# Fitting a helical minibinder to a universal stress protein

How does a small protein hold on to a surface that is both oily and acidic? This site on a universal stress protein from Nitrososphaera sp. mixes aromatic and aliphatic side chains, which favor burial, with carboxylates, which need water or a polar partner.

Target: MVMKILVPFDFSEPSAKALRHAMTLSGVMSSKNEVIVLHVIEELSTRMALEQAFGTGRWKEEEERRKKEGKETELGEYEQDLVAQMERYAKRIAEEVGAGAPAMRYLIRVGGRPADRILEVAKEESCDLVVLGSVGHSGLAKMLKMGSVSREVLEKSPCPATIVH

Starting binder, 90 residues: SRVREIRRRLYELIHKVRDARKNGPDREALEEALREFRELLAESDALSARMRRGLRSLFFILIDKFARTFGEDVAEEIERELRPVLFRDD

Backbone model:
């Protein structure tokens, strides 16, 4: 059985540390593991970009037109571009770790609250572990602050979850 | 509306940089694209942290297009400029 490790990733340093940890952990387990890298696109940001390009009300018509022409939809192109960037970062991190990379999967979810999308994927993919980045904190009275997303996922996760600092 | 306008211009710049790859990118195309990137980043710097988070996906897509069109060294340079703006807490 392949262990599935979910890593929410938003290109921030905390999320990069989480991904590095998951890759390292996968290597020491000696089992063939799968790391699932998940990026959540806020629907409003993606929809607003498309609406500005094609005007309000034409977004769905343009998506359907591209499908009829056999072209990749604009949202599909966004997702492919983001997956390519996630792969680029994962490759860079794997080189830093120096071990063979685990089997990698890249998932995009669009819209809604990031915590909800993360919890849904953890359940849908039957993940065995969720590895989360923390929000960095500076100062002498150092306290690790979890972002609202990380705290909510930690509280509600269907499987063990860990925070990487 | 300011964040909507920045998104639209980011989307247009993404396509412009992608198209420059087809046309044999040169130094003039690079300098124009960098100028537009820096203008958009400066305008984004004035937004709230929440709004700047909403722009992350498009900016990282743009980094991908700069890397494919103008090379990894350029992409690394613009990423270094971008991070203090997009990941700053307020």
């Amino acid at each position: 059985m392949v262990m599935k490790i979910l890593v929410p990733f938003d290109f921030s340093e905390p999320s990069a540390k989480a991904l590095r940890h998951a890759m390292t952990l996968s290597g020491v387990m000696s089992s063939k593991n799968e790391v699932i890298v998940l990026h959540v696109i806020e629907e409003l940001s993606t929809r607003m970009a498309l609406e500005q390009a094609f005007g309000t009300g034409r977004w769905k018509e343009e998506e359907e037109r591209r499908k009829k022409e056999g072209k990749e939809t604009e949202l599909g192109e966004y997702e492919q571009d983001l997956v390519a960037q996630m792969e680029r970062y994962a490759k860079r991190i794997a080189e830093e770790v120096g071990a063979g990379a685990p089997a990698m999967r890249y998932l995009i979810r669009v819209g809604g609250r990031p915590a909800d999308r993360i919890l849904e994927v953890a359940k849908e993919e039957s993940c065995d572990l969720v590895v989360l980045g923390s929000v960095g904190h500076s100062g002498l009275a150092k306290m690790l602050k979890m972002g609202s997303v990380s705290r909510e996922v930690l509280e509600k996760s269907p499987c063990p979850a860990t925070i990487v600092h | 509306s300011r964040v909507r306008e920045i998104r639209r211009r980011l989307y247009e710049l993404i396509h412009k940089v992608r198209d420059a790859r087809k046309n044999g990118p040169d130094r003039e195309a690079l300098e124009e694209a960098l100028r537009e990137f820096r203008e958009l980043l400066a305008e984004s710097d004035a937004l709230s942290a929440r709004m700047r988070r909403g722009l992350r996906s498009l900016f990282f897509i743009l980094i991908d297009k700069f890397a494919r069109t103008f090379g990894e060294d350029v992409a690394e340079e613009i990423e270094r400029e971008l991070r203090p703006v997009l990941f700053r807490d307020d």

All structures and outcomes here are computed, not measured. Each round mutates the running best, which is replaced only when a variant improves on it.

## Round 1: p.Arg4Glu

The binder's Arg4, in helix 1, rests against target Met48 and Gln52. Does p.Arg4Glu gain or lose predicted affinity?

Result: It gains predicted affinity and becomes the running best. Glu4 keeps the Met48 contact but lets go of Gln52. No new salt bridge appears, so the contacts leave the gain unexplained.

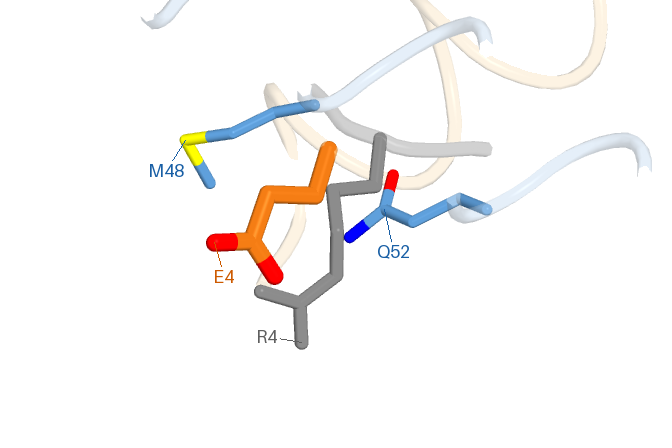
p.Arg4Glu near target Met48 and Gln52, with the old side chain gray, the new one orange and target residues blue. These views use one predicted model apiece and draw its polar contacts as dashes; the discussion ignores those that don't recur across predictions.

## Round 2: p.Phe60Arg/p.Asp64Asn

In binder helix 3, Phe60 lies against target Phe11 and Tyr89, while Asp64 touches target Gln85 and the like-charged Asp81. Is it fair to claim that this variant binds better?

Result: No, it is predicted to bind far worse, and cannot be placed reliably on the target. Putting a charge into an aromatic patch is a plausible cause, though either mutation could contribute.

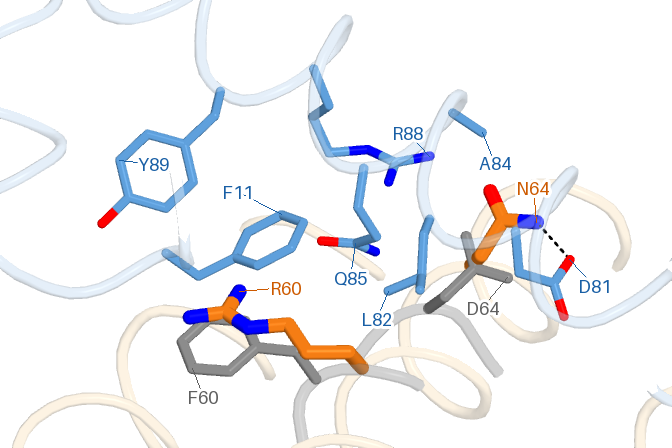
p.Phe60Arg/p.Asp64Asn with target Phe11, Asp81, Gln85 and Tyr89.

## Round 3: p.Phe87Tyr

The binder's Phe87, in helix 4, sits against target Phe11 and Ser12. How does adding a hydroxyl compare with the running best?

Result: It is predicted to underperform by a wide margin. Tyr87 keeps those contacts and hydrogen-bonds to the backbone of target Asp10, but binder Glu79 stops nestling against target Tyr89. Accommodating the hydroxyl may nudge helix 4 out of its fit.

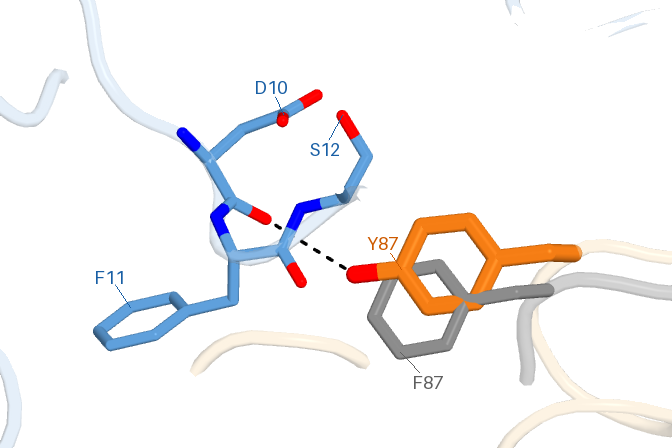
p.Phe87Tyr with target Asp10, Phe11 and Ser12.

## Round 4: p.Ile63Thr

Ile63, in binder helix 3, only grazes target Gln85. How does threonine rate as a change to binding?

Result: Harmful, the prediction says. Thr63 grazes Gln85 too, so the contacts offer no explanation. Threonine is more polar and less suited to helices, and may support the binder's own fold less well.

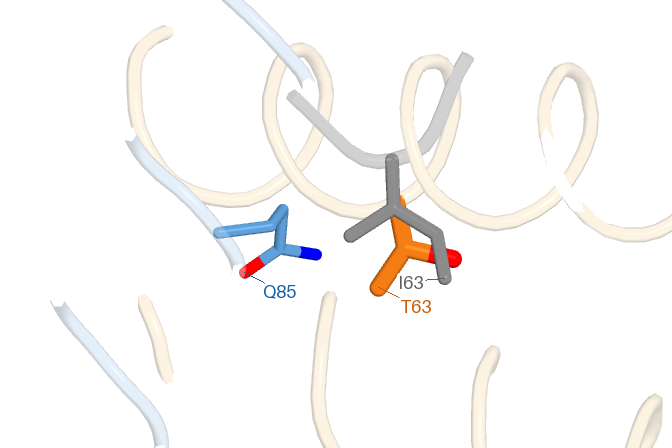
p.Ile63Thr beside target Gln85.

## Round 5: p.Arg7Ala/p.Tyr11Leu

In binder helix 1, Arg7 touches target Ser45 and Ala49, and Tyr11 meets target Leu50, Ala53, Phe54 and Tyr78. Would this variant bind more weakly or more strongly?

Result: Much more strongly, by prediction, and both mutations join the running best. Ala7 meets target Met48, and Leu11 fits against Ala49, Gln52 and Tyr78. In helix 3, binder Asp64 gains a hydrogen bond to target Gln85, and binder Lys65 a salt bridge to target Glu77. Smaller side chains may let both helices settle better, but neither mutation can take the credit alone.

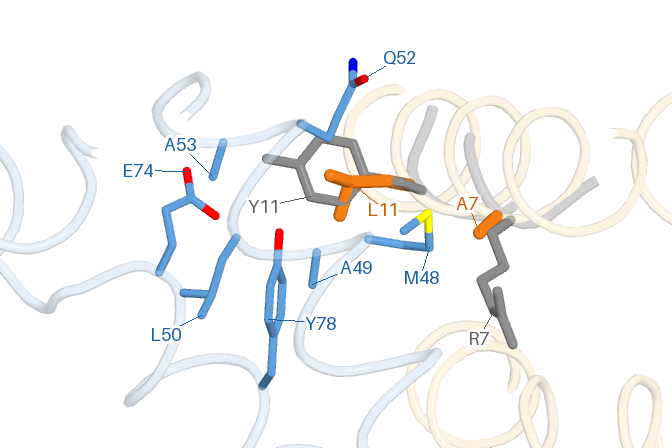
p.Arg7Ala/p.Tyr11Leu with target Met48, Ala49, Gln52 and Tyr78.

## Round 6: p.Phe60Thr/p.Glu72Val

Binder Phe60 now leans on target Phe11, while Glu72, in binder helix 4, brushes target Arg88. Does this pair raise or lower affinity?

Result: Predicted affinity drops sharply, and no dependable binding position emerges. As in round 2, losing the Phe60 ring is a likely cause, but a second mutation again clouds the reading.

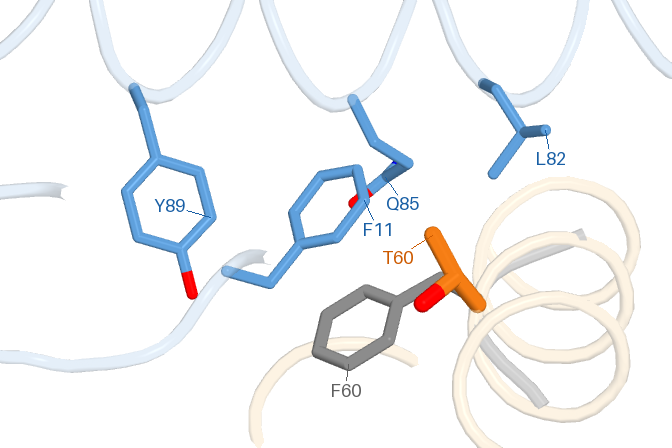
p.Phe60Thr laid onto the earlier design's pose, with target Phe11, Leu82, Gln85 and Tyr89.

## Round 7: p.Ser57Gln

Ser57, in binder helix 3, hydrogen-bonds to target His39 and touches Ile41, both on a strand. Would you agree that glutamine makes a better binder?

Result: The prediction disagrees; binding is far worse. Gln57 keeps the His39 bond and reaches target Leu82, and binder Glu79 gains a salt bridge to target Arg92. However, binder Glu4 loses target Met48, and binder Leu11 loses target Ala49 and Tyr78. The longer side chain probably props the binder away from the surface.

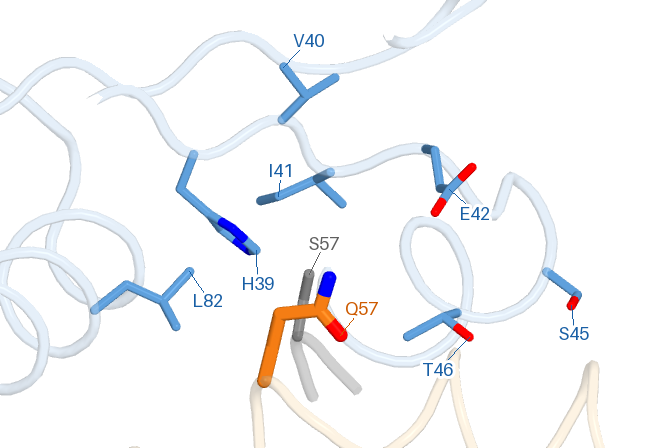
p.Ser57Gln with target His39, Ile41 and Leu82.

## Round 8: p.Glu12Asp/p.Arg83Lys

Binder Glu12, in helix 1, skims target Gln52. Binder Arg83, in helix 4, hydrogen-bonds to target Tyr89 and the backbone of Phe11. How does this pair measure up?

Result: It roughly matches the running best in predicted binding and is not kept. Asp12 hydrogen-bonds to Gln52, while Lys83 holds Tyr89, loses the backbone bond and sits near the target's like-charged Arg92. Binder Glu4 also pairs with target Arg47, and binder Asp89 touches target His137. Gains and losses may cancel.

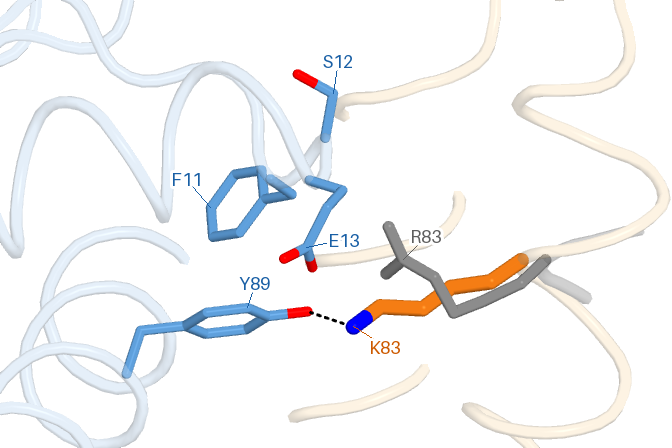
p.Arg83Lys with target Phe11, Ser12, Glu13 and Tyr89.

## Round 9: p.Ala7Thr

The binder's Ala7 touches target Met48. Is threonine beneficial, harmful or neutral here?

Result: Neutral in predicted binding, so alanine stays. Thr7 meets target Ala49 instead, and binder Phe60 picks up target Gln85. This spot seems to accept either small side chain.

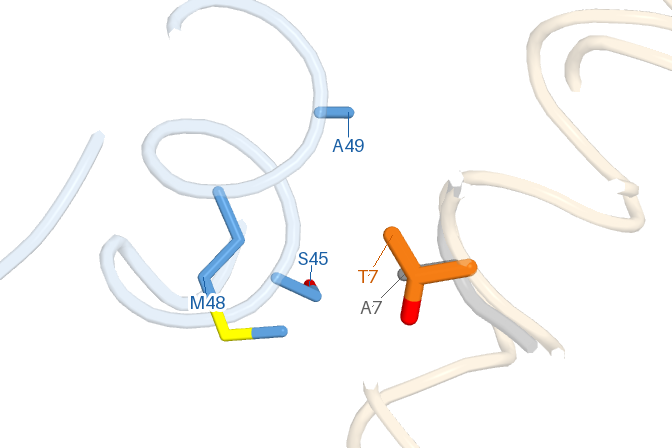
p.Ala7Thr with target Ser45, Met48 and Ala49.

## Round 10: p.Leu11Pro/p.Ile61Val

Binder Leu11 contacts target Ala49, Gln52 and Tyr78, and Ile61, in binder helix 3, covers target Tyr78, Asp81 and Leu82. Would the variant hold more tightly or more loosely?

Result: More loosely, according to the prediction. Val61 keeps its partners, but Pro11 retains only Gln52. Binder Glu4 leaves target Met48, binder His15 loses its hydrogen bond to target Tyr78, and binder Lys65 no longer rests on target Asp81. Proline may distort helix 1, although valine's share is unresolved.

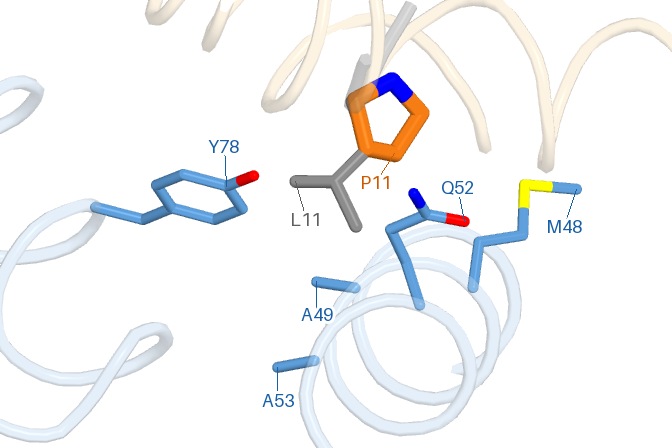
p.Leu11Pro with target Ala49, Gln52 and Tyr78.

## Round 11: p.Glu4Lys

The binder's Glu4 lies against target Met48. Does reversing its charge gain or lose affinity?

Result: Neither; predicted affinity is about the same, and glutamate stays. Lys4 also lies against Met48. Since both charges serve, the gain in round 1 probably does not come from charge alone.

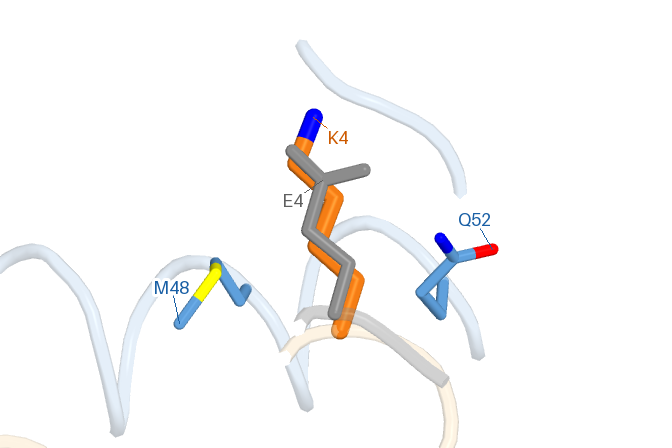
p.Glu4Lys with target Met48 and Gln52.

## Round 12: p.Arg56Phe/p.Ser57Ala

In binder helix 3, Arg56 forms a salt bridge with target Asp10, and Ser57 engages target His39 and Ile41. Does the claim that this variant binds better hold up?

Result: No, predicted binding is far worse. Phe56 and Ala57 make only glancing contacts, and the binder repositions. Its Asp64 loses target Asp81 and Gln85, and its Lys65 loses target Glu77. Neither new side chain can hydrogen-bond, so the pair probably removes anchors that align the helix.

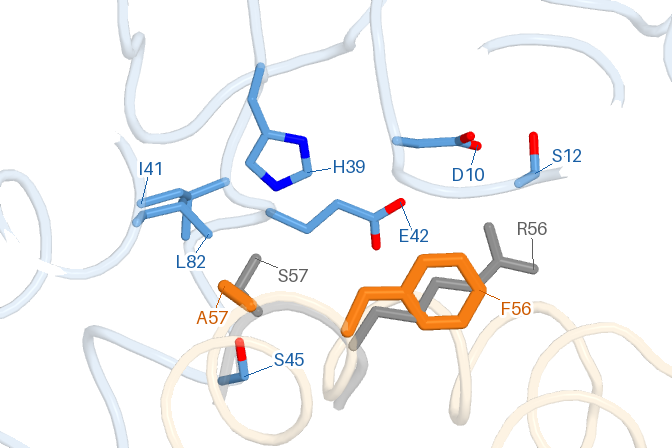
p.Arg56Phe/p.Ser57Ala with target Asp10, His39, Ile41 and Leu82.

## Round 13: p.Ser57Leu/p.Glu72Asp

Binder Ser57 bonds to target His39 beside Ile41, and binder Glu72 just reaches target Arg88. How does this variant compare with the running best?

Result: It falls far short in predicted binding, with no trustworthy placement on the target. Leucine is bulkier than serine and cannot bond to His39. Together, the position 57 variants suggest a need to be both small and polar, though Asp72 may contribute here.

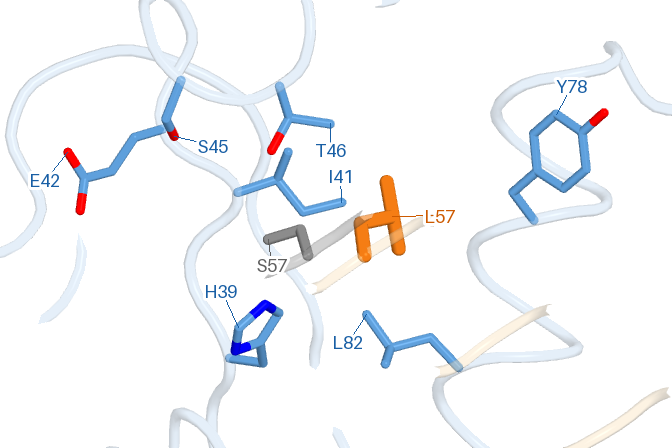
p.Ser57Leu with target His39, Ile41 and Leu82.

## Round 14: p.Gly54Pro/p.Leu55Phe

In binder helix 3, the backbone of Gly54 hydrogen-bonds to target Ser45, which binder Leu55 lightly touches. Does this pair help or harm binding?

Result: It is predicted to be very harmful. Pro54 keeps the backbone bond, but Phe55 finds no lasting partner. Binder Lys65 stops resting on target Asp81, and binder Arg68 loses its salt bridge to it. Added rigidity or bulk may tilt the helix.

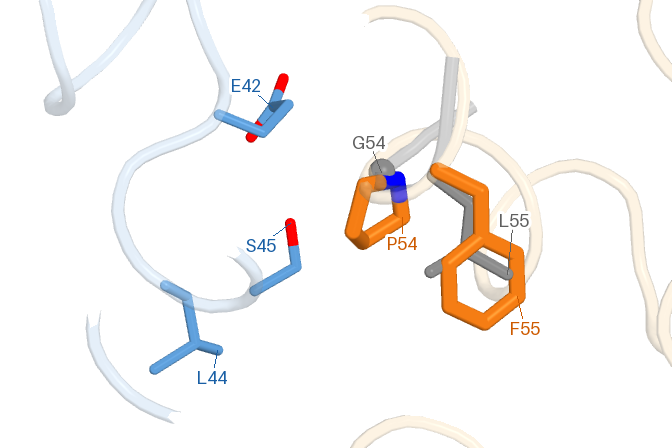
p.Gly54Pro/p.Leu55Phe with target Glu42, Leu44 and Ser45.

## Round 15: p.Arg8Gln

Arg8, in binder helix 1, makes only passing contact with target Gln52. Would glutamine weaken or strengthen binding?

Result: Probably neither; predicted binding is roughly equal, and arginine stays. Gln8 is just as peripheral, which may explain the tolerance, although binder Ile14 gains contact with target Tyr78.

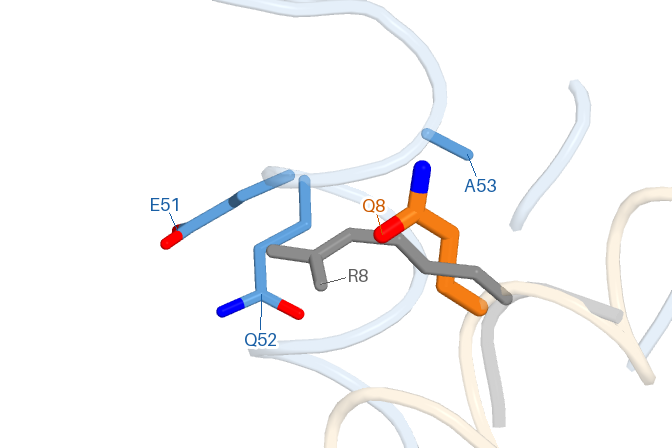
p.Arg8Gln with target Glu51, Gln52 and Ala53.

## What this target wants

The overall best is the round 5 design, carrying p.Arg4Glu/p.Arg7Ala/p.Tyr11Leu. It is predicted to bind far better than the starting binder, through a confidently modelled interface.

Final binder: SRVEEIARRLLELIHKVRDARKNGPDREALEEALREFRELLAESDALSARMRRGLRSLFFILIDKFARTFGEDVAEEIERELRPVLFRDD

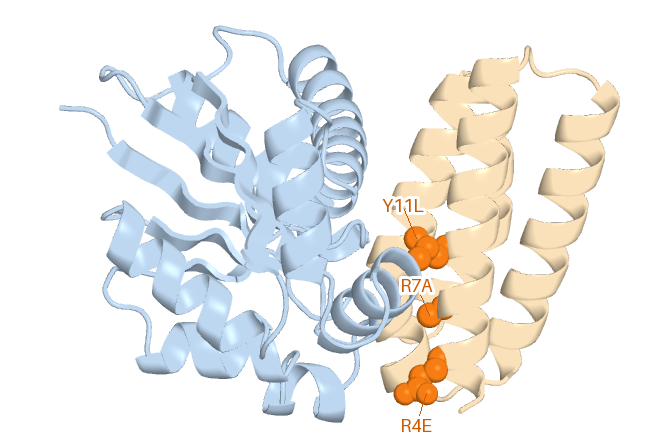
The final complex, with the target pale blue, the binder pale orange and side chains that differ from the start as orange spheres.

On binder helix 1, the predictions favor a small residue at position 7 together with leucine at 11, facing target Met48, Ala49 and Tyr78. Position 4 accepts glutamate or lysine, and position 8 arginine or glutamine.

On helix 3, they favor small, polar Ser57 at target His39. The best design also uses binder Gly54 at target Ser45, Arg56 at target Asp10, and hydrophobic Ile61 over target Tyr78 and Leu82, though these change only in paired mutations. The target's acidic Glu74, Glu77 and Asp81 are met by the binder's positive Arg18, Lys65 and Arg68.

Around target Phe11, the predictions favor phenylalanine at binder position 87 and probably at 60, with binder Glu79 and Arg83 hydrogen-bonding to target Tyr89 nearby.

They argue against extra bulk at binder position 57, a hydroxyl on the ring at 87, threonine at 63 and, less certainly, proline at 11 or 54. A new contact is worth little if it unseats the rest of the interface.